# A two-helix minibinder against a Planctomycetota phosphotransferase family protein

The surface covered by this binder centres on a target helix that displays tryptophan, threonine and leucine side chains. Around it lie a loop bearing an arginine, loops bearing acidic residues, and a histidine on another helix. The target is a phosphotransferase enzyme family protein from Planctomycetota, and the sequence may represent one domain of it.

Target sequence: MNEIDSRKRATEYCRALNRETDFDSLLGTGQEGYVWRTNDNSAIKVFDRVVNFDRELACYQILSTHQISDIDGFAVPEMLQFDSDLRVIEMSIVAAPYILDFGKCYVGRPPDFPPDVMEAYEREREEWFEGNWPMVQSALWTLETLGIFYNDARPGNIDCTGHPESKQTGL

Starting binder, 68 residues: MSLTEEEEEQKREHLARLADRMVDLIGQIVEARARFEESGSEADRERLERKIKAFQLAVRVFLEVAAE

In silico complex, binder last:
């Protein structure tokens, strides 16, 4: 990842909209890019790769079209604005329980993974989410009715804290 | 508006997935209702309502896709 380039694109995005990025308030970083808070109490995600930007944008456009702010009791951010040239998406900040990070989702069609790969994926999620996996899986299936196939289910992206159906398992 | 052959196949596949999801949700609603009727708890009522909402969404999307 190139933080200098990402900060330049965040600055350009915010300047065009008469906003400021709070670079001391890094909300996230990963293989897909950087997430910073703005002075307007929103989050901007600056993408390193166009494919992840396109996928996440497509997901937010679907969610916006159906006016979805909640999936099975999990909050999802609202897309506020975006800039394709800068690969920036601005979104609302949500509190747990939530589902975040749609940059690896497949849109429109399910991925064509072999059955053994999918089985291994599900076993791993059962281990990570433990007693909460059925609840998380149900939310992911609800996303699938919208054509969103969520492939990066992990506790960093899906936070069950405070969900009415959350089971306390020592985690 | 006319769909390409590929778009028609994607539409059929999407409708099939939605139909399967709706059948699955009916079973989940029946189970959730039985649980709420036995417990009377607010938590079980809310769980049932979330499943009904998910079913309603699946029906709405199905009808939208079918009309394309």
């Amino acid at each position: 990842m190139n933080e200098i380039d990402s900060r330049k694109r965040a600055t350009e995005y915010c300047r065009a909209l008469n906003r400021e990025t709070d670079f001391d308030s890094l909300l996230g970083t990963g293989q897909e890019g950087y997430v910073w808070r703005t002075n307007d109490n929103s989050a901007i995600k600056v993408f390193d790769r166009v494919v992840n930007f396109d996928r996440e944008l497509a997901c937010y456009q679907i969610l916006s079209t159906h006016q979805i702010s909640d999936i099975d009791g999990f909050a999802v951010p609202e897309m506020l604005q975006f800039d394709s040239d800068l690969r920036v998406i601005e979104m609302s900040i949500v509190a747990a329980p939530y589902i975040l990070d749609f940059g690896k989702c497949y849109v429109g069609r399910p991925p064509d993974f072999p059955p053994d790969v999918m089985e291994a994926y599900e076993r791993e999620r059962e281990e990570w989410f433990e007693g909460n996996w059925p609840m998380v899986q149900s939310a992911l299936w609800t996303l699938e009715t919208l054509g969103i196939f969520y492939n990066d289910a992990r506790p960093g992206n899906i936070d069950c804290t405070g969900h009415p159906e959350s089971k306390q398992t020592g985690l | 508006m006319s769909l390409t052959e590929e778009e028609e196949e994607q539409k059929r596949e999407h409708l099939a997935r939605l139909a399967d999801r709706m059948v699955d949700l009916i079973g989940q609603i029946v189970e959730a209702r039985a649980r709420f009727e036995e417990s009377g708890s607010e938590a079980d009522r809310e769980r049932l309502e979330r499943k009904i909402k998910a079913f309603q969404l699946a029906v709405r999307v199905f009808l939208e896709v079918a009309a394309e």

The binder's first helix ran from the target's R109 loop to W141, T142 and T145. Its second helix met target residues E165, D72, L146 and H66. All structures and all shifts in binding described here came from computation, not experiment. Each design was made from, and compared with, the best one so far, called the reference.

## 1. R50M and A58S

The pair R50M and A58S was predicted to be neutral. Methionine gave up the salt bridge from binder R50 to target E165 but lay against more of the surrounding loops, including G73, H163 and P164. That packing may have offset the lost charge pair. Position 58 had little contact to lose, and the starting design remained the reference.

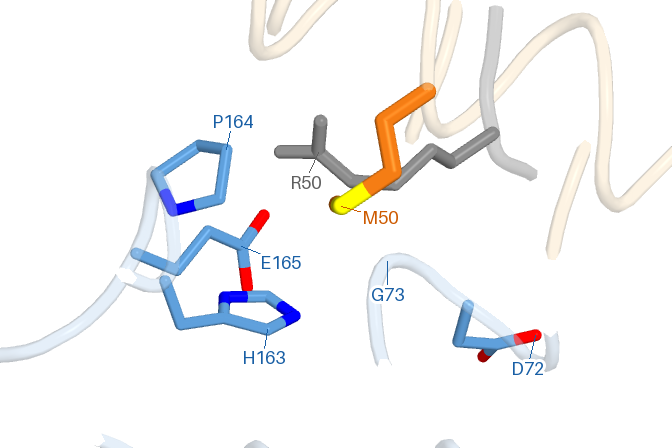
R50M beside target D72, G73, H163, P164 and E165, with the old side chain gray, the new one orange and target residues blue. Dashes in these pictures mark polar contacts in a single prediction; a bond that most other predictions lack is treated as absent in the text.

## 2. E9Q, R17A and R21L

Combining E9Q, R17A and R21L brought a large predicted loss, and the binder could not be placed reliably. In the reference, binder R17 hydrogen-bonded to the backbone of target G108, while binder R21 lay against W141 and bonded to T142. Neither replacement side chain can form such bonds, a likelier cause than the change at peripheral position 9.

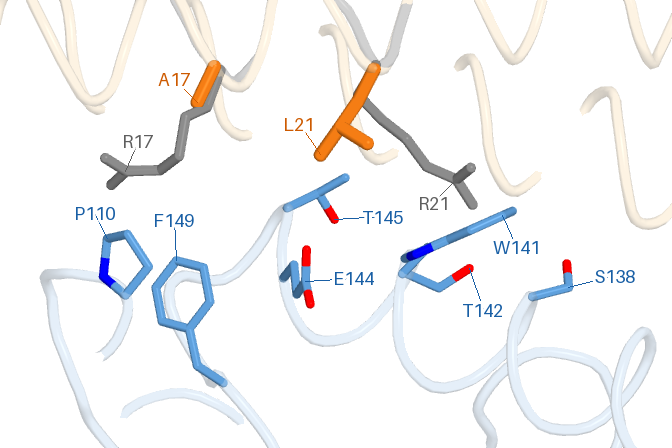
R21L and R17A laid onto the reference pose, near target P110, W141, T142 and F149.

## 3. E9A and E64R

Predicted affinity was lower with E9A and E64R. Binder E64 had hydrogen-bonded to target H66, whereas arginine only brushed T65 and H66. Position 9 lost just a glancing contact with target R109, so the missing hydrogen bond was the more plausible explanation.

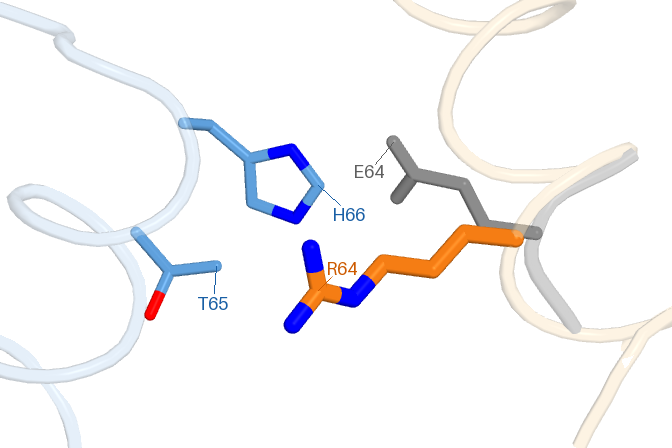
E64R beside target T65 and H66.

## 4. L18H

On its own, L18H was predicted to be strongly deleterious. Binder L18 had rested on target T145, and with histidine no dependable binding arrangement emerged. A polar, rigid ring probably fits poorly where leucine can pack against the nonpolar part of threonine.

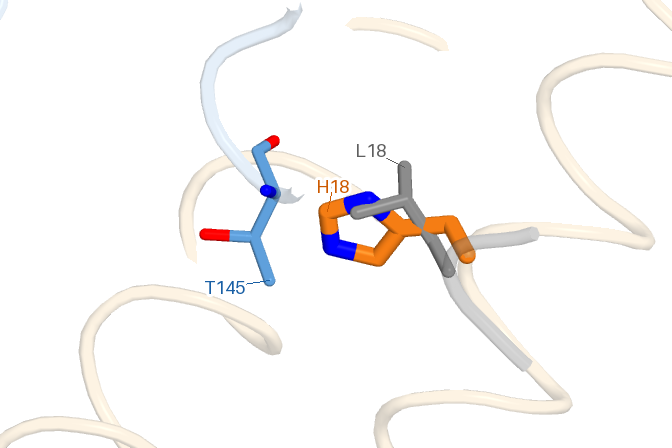
L18H beside target T145.

## 5. Q10R and R47N

Q10R with R47N gave a predicted loss. The new arginine stood close to target R109, where like charges would be expected to repel. Asparagine 47 replaced a salt bridge to target E165 with a hydrogen bond, and binder R50 lost its own bridge to that glutamate. Either end of the interface could have been responsible.

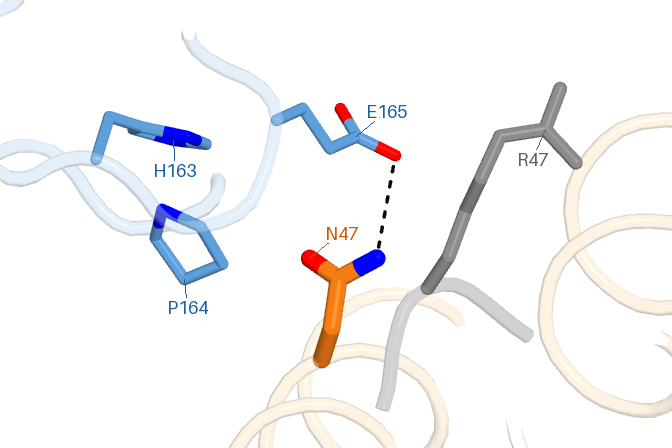
R47N beside target H163, P164 and E165.

## 6. A43R

A43R left predicted affinity essentially unchanged. Alanine had made no lasting contact, while the longer arginine reached the backbone of target P164. This hydrogen bond at the rim, perhaps in competition with water, brought no net benefit, and the mutation was not kept.

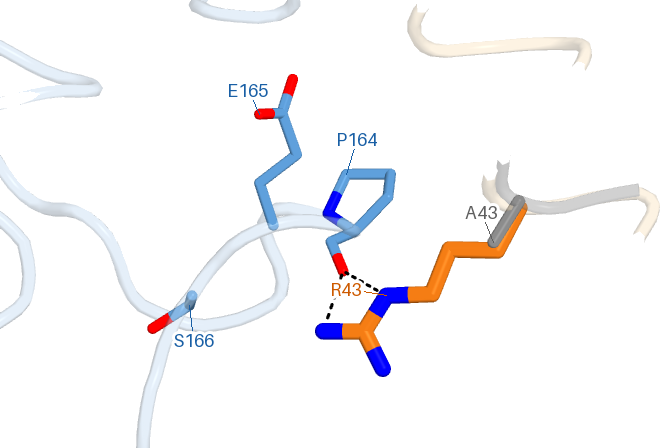
A43R beside target P164, E165 and S166.

## 7. R21F

The single mutation R21F caused a large predicted loss, leaving the binder's position uncertain. Phenylalanine might seem a good partner for target W141, but it cannot reproduce arginine's hydrogen bond to T142. The site appeared to need both a flexible stem for packing and a polar tip.

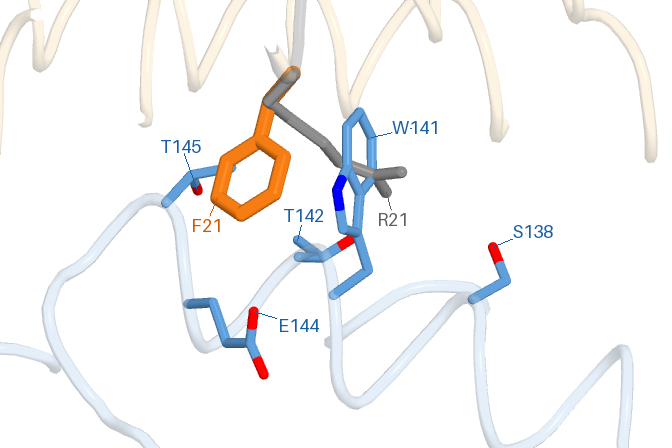
R21F among target S138, W141, T142, E144 and T145.

## 8. E13M, L57F and R60S

Together, E13M, L57F and R60S were predicted to be highly deleterious, and no trustworthy complex was obtained. E13M removed the charge that paired with target R109. L57F put a bulkier ring where leucine had fitted against target I68 and L146, while binder R60 had only grazed the surface. Their separate costs could not be resolved.

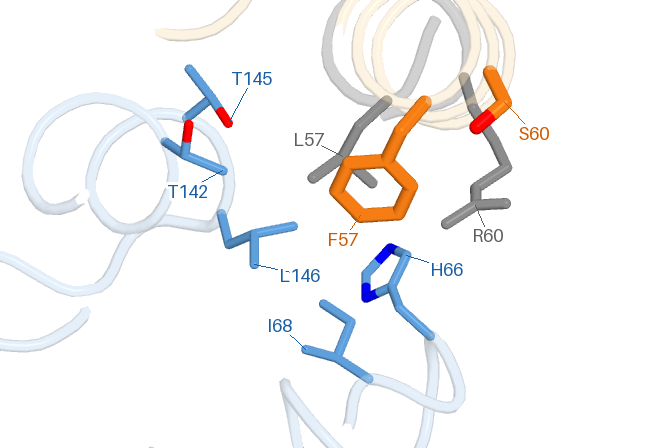
L57F and R60S near target H66, I68, T145 and L146.

## 9. E6R, R21V and K53Y

Predicted affinity fell steeply with E6R, R21V and K53Y, and the model settled on no clear binding mode. Binder E6 and K53 had been marginal neighbours of target R109 and D70, respectively. Short, nonpolar valine at position 21 was therefore the chief suspect, in keeping with design 7.

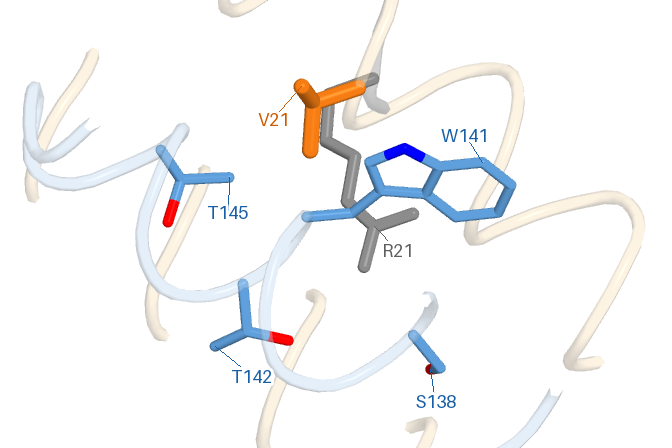
R21V laid onto the reference pose, near target S138, W141, T142 and T145.

## 10. R50N and V61S

A large predicted loss followed R50N and V61S, with no reliable placement of the binder. Asparagine offers target E165 neither arginine's charge nor the long packing surface of the methionine tolerated in design 1. Serine also removed a nonpolar group near target T145 and L146, so both mutations may have mattered.

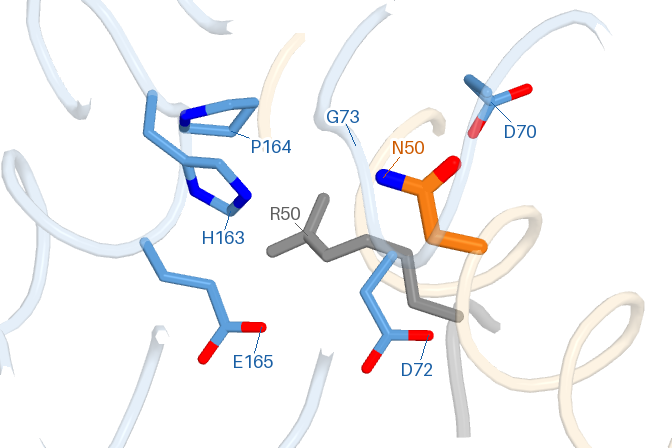
R50N near target D72, H163, P164 and E165.

## 11. R21V and R47A

With R21V and R47A, predicted affinity was far lower and the complex was poorly defined. The pair removed the binder arginines that had engaged target W141 and T142 at the centre and E165 at the edge. Earlier results suggested that losing R21 could suffice, leaving the cost of R47A unknown.

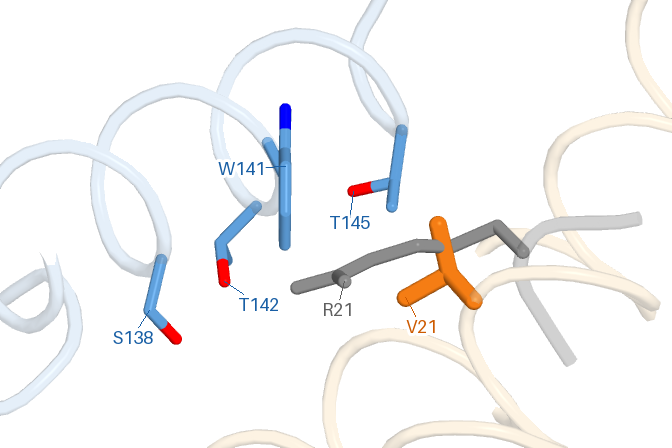
R21V beside target S138, W141, T142 and T145.

## 12. A54Q and L63A

A54Q and L63A produced a predicted gain. Binder A54 had scarcely reached target D72, whereas glutamine lay against it and formed a hydrogen bond, an amide being a good donor to a carboxylate. Position 63 made no stable target contact in either form. The new bond was the likelier source of the gain, although neither mutation was tested alone. Both passed into the new reference.

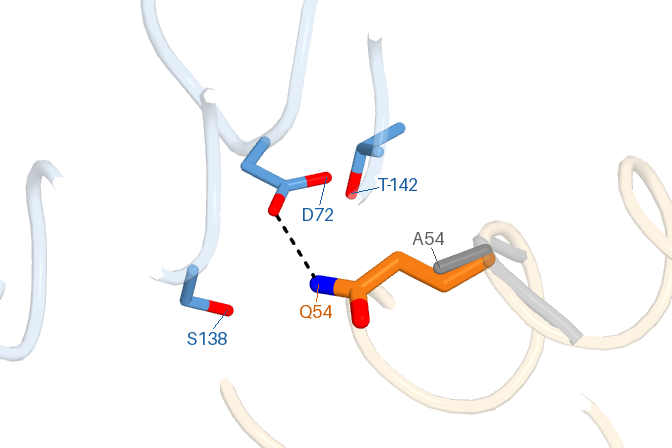
A54Q beside target D72, S138 and T142.

## 13. L18Y

L18Y was predicted to be severely deleterious. As with histidine, replacing the leucine that touched target T145 left no convincing bound structure. Two different rings had now fared badly here, suggesting a snug space suited to an aliphatic side chain.

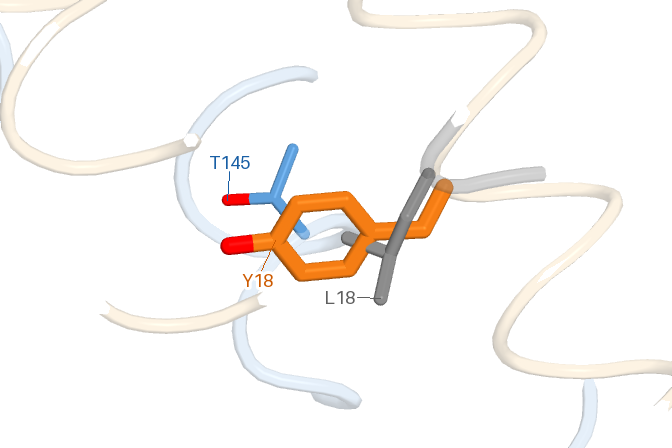
L18Y beside target T145.

## 14. R47H

Predicted affinity was higher with R47H, and this design became the reference. Histidine stayed against target E165, exchanging the salt bridge for a hydrogen bond, and binder Q54 gained a bond to target S138. The compact ring may have let the helix settle more favourably. Asparagine had also bonded to E165 in design 5, but Q10R obscured its effect there.

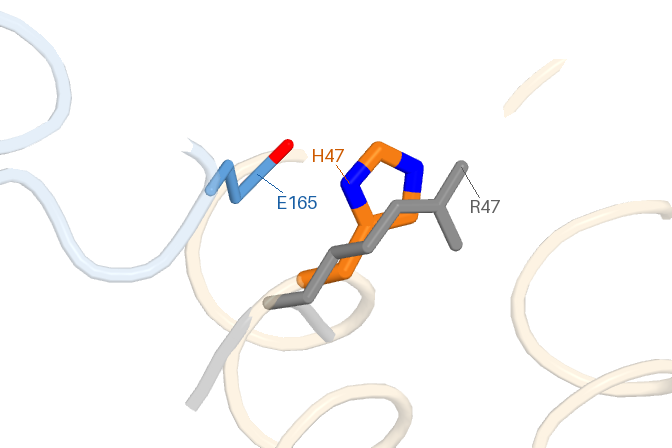
R47H beside target E165.

## 15. Q10M, H14F and A43R

The combination of Q10M, H14F and A43R led to a large predicted loss. In the reference, binder H14 hydrogen-bonded to the backbone of target T145. Phenylalanine instead rested on G147, and binder R17 lost its bond to the target's G108 backbone. Methionine 10 preserved contact with target R109 and arginine 43 found no steady partner, so the lost backbone bonds seemed the best explanation.

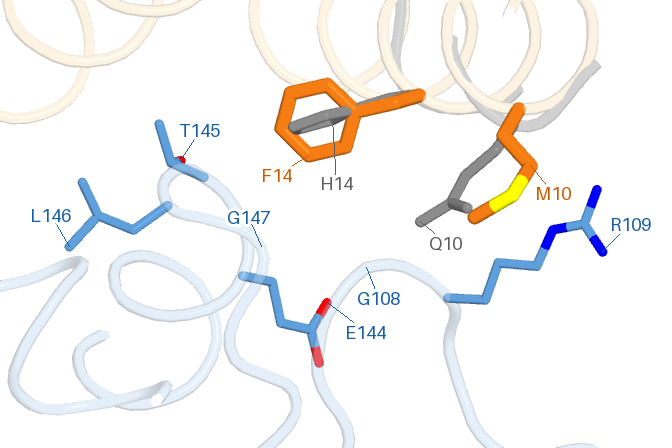
H14F and Q10M near target G108, R109, T145 and G147.

## 16. E9M, E13D and R21F

E9M, E13D and R21F lowered predicted affinity sharply, and the binder had no well-defined seat. Aspartate 13 kept its charge but had less reach toward target R109, which position 9 had only skimmed. R21F, already very costly alone, removed the group that bonded to target T142 and T145 and could account for the result.

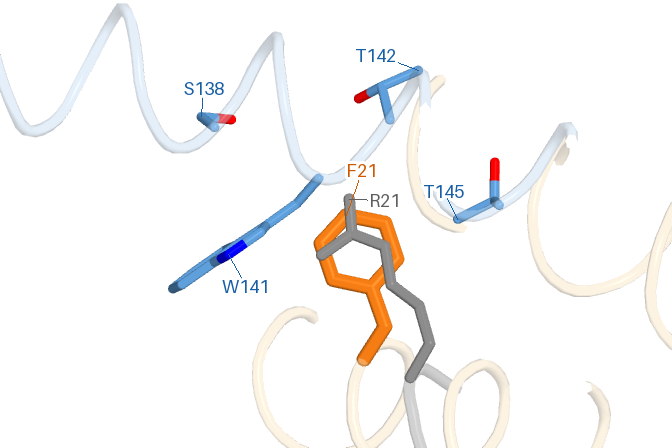
R21F beside target S138, W141, T142 and T145.

## 17. M1S, Q10M and V30K

The set M1S, Q10M and V30K was predicted to be beneficial, and all three mutations entered the reference. Binder Q10 had leaned on target R109, and methionine extended that contact to G108. A flexible, uncharged chain can lie along an arginine without repelling it. Positions 1 and 30 had no persistent target contacts, though indirect contributions could not be excluded.

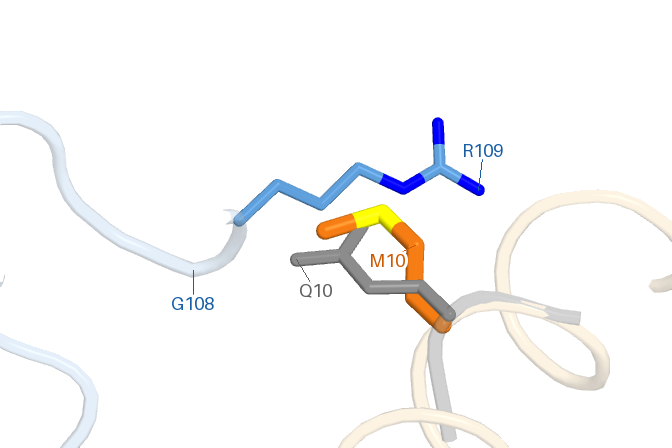
Q10M beside target G108 and R109.

## 18. H14F and F62Y

For H14F with F62Y, the predicted loss was large. Phenylalanine 14 again traded the bond to the target's T145 backbone for contact with G147. Binder E6 also lost a salt bridge to target R109, and binder M10 slipped away from G108. Position 62 stayed out of the interface, so this design and design 15 both implicated H14F without isolating it.

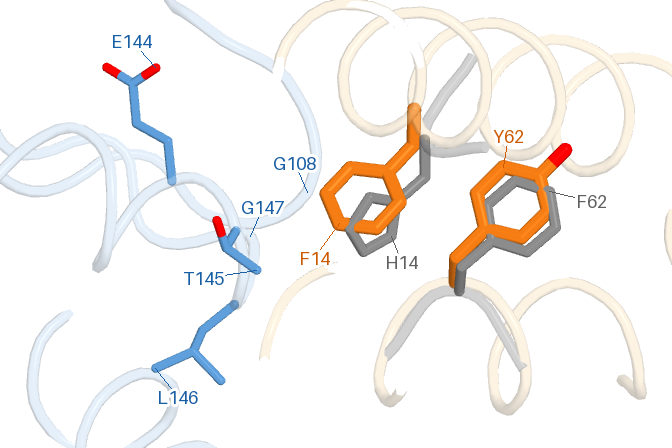
H14F and F62Y, shown with target G108, T145, L146 and G147.

## 19. Q28E and A43R

Q28E and A43R were predicted to be neutral, and the reference stood. Arginine 43 lay against target E165 and bonded to its backbone, while position 28 made no regular contact. Binder R21, however, lost its bonds to target T142 and T145, which may have cancelled any benefit at the rim.

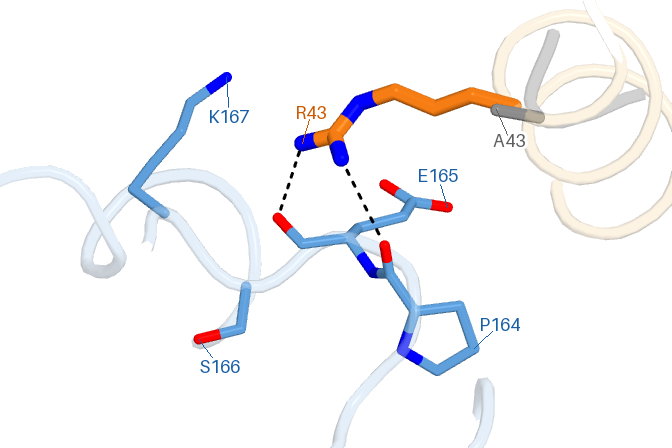
A43R beside target P164, E165, S166 and K167.

## The resulting interface

Design 17 was the best overall, with a large predicted gain over the start. It carried M1S, Q10M, V30K, R47H, A54Q and L63A.

Final binder: SSLTEEEEEMKREHLARLADRMVDLIGQIKEARARFEESGSEADREHLERKIKQFQLAVRVFAEVAAE

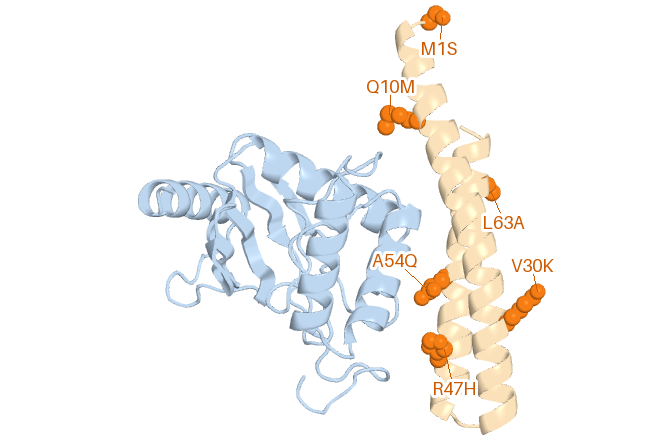
The final complex, with the target pale blue, the binder pale orange and side chains that differ from the start as orange spheres.

On the binder's first helix, the predictions favoured arginine at 21 to lie on target W141 and bond to T142 and T145, and leucine at 18 against T145. Evidence from combined mutations also supported hydrogen-bonding side chains at binder H14 and R17, facing the target's backbone. Around target R109, the preferred design placed glutamates at 6 and 13 and an uncharged methionine at 10.

On the second helix, the predictions favoured histidine at 47 for target E165 and, less directly, glutamine at 54 for D72 and S138, with a long side chain at 50 between them. Binder K51 also bonded to target S138, aliphatic L57 and V61 covered the target's T145 and L146 patch, and binder E64 bonded to target H66.

The predictions argued most clearly against nonpolar replacements at binder position 21 and polar rings at 18, and more tentatively against phenylalanine at 14 and arginine at 10 or 64. Extra contacts from position 43 brought no predicted advantage.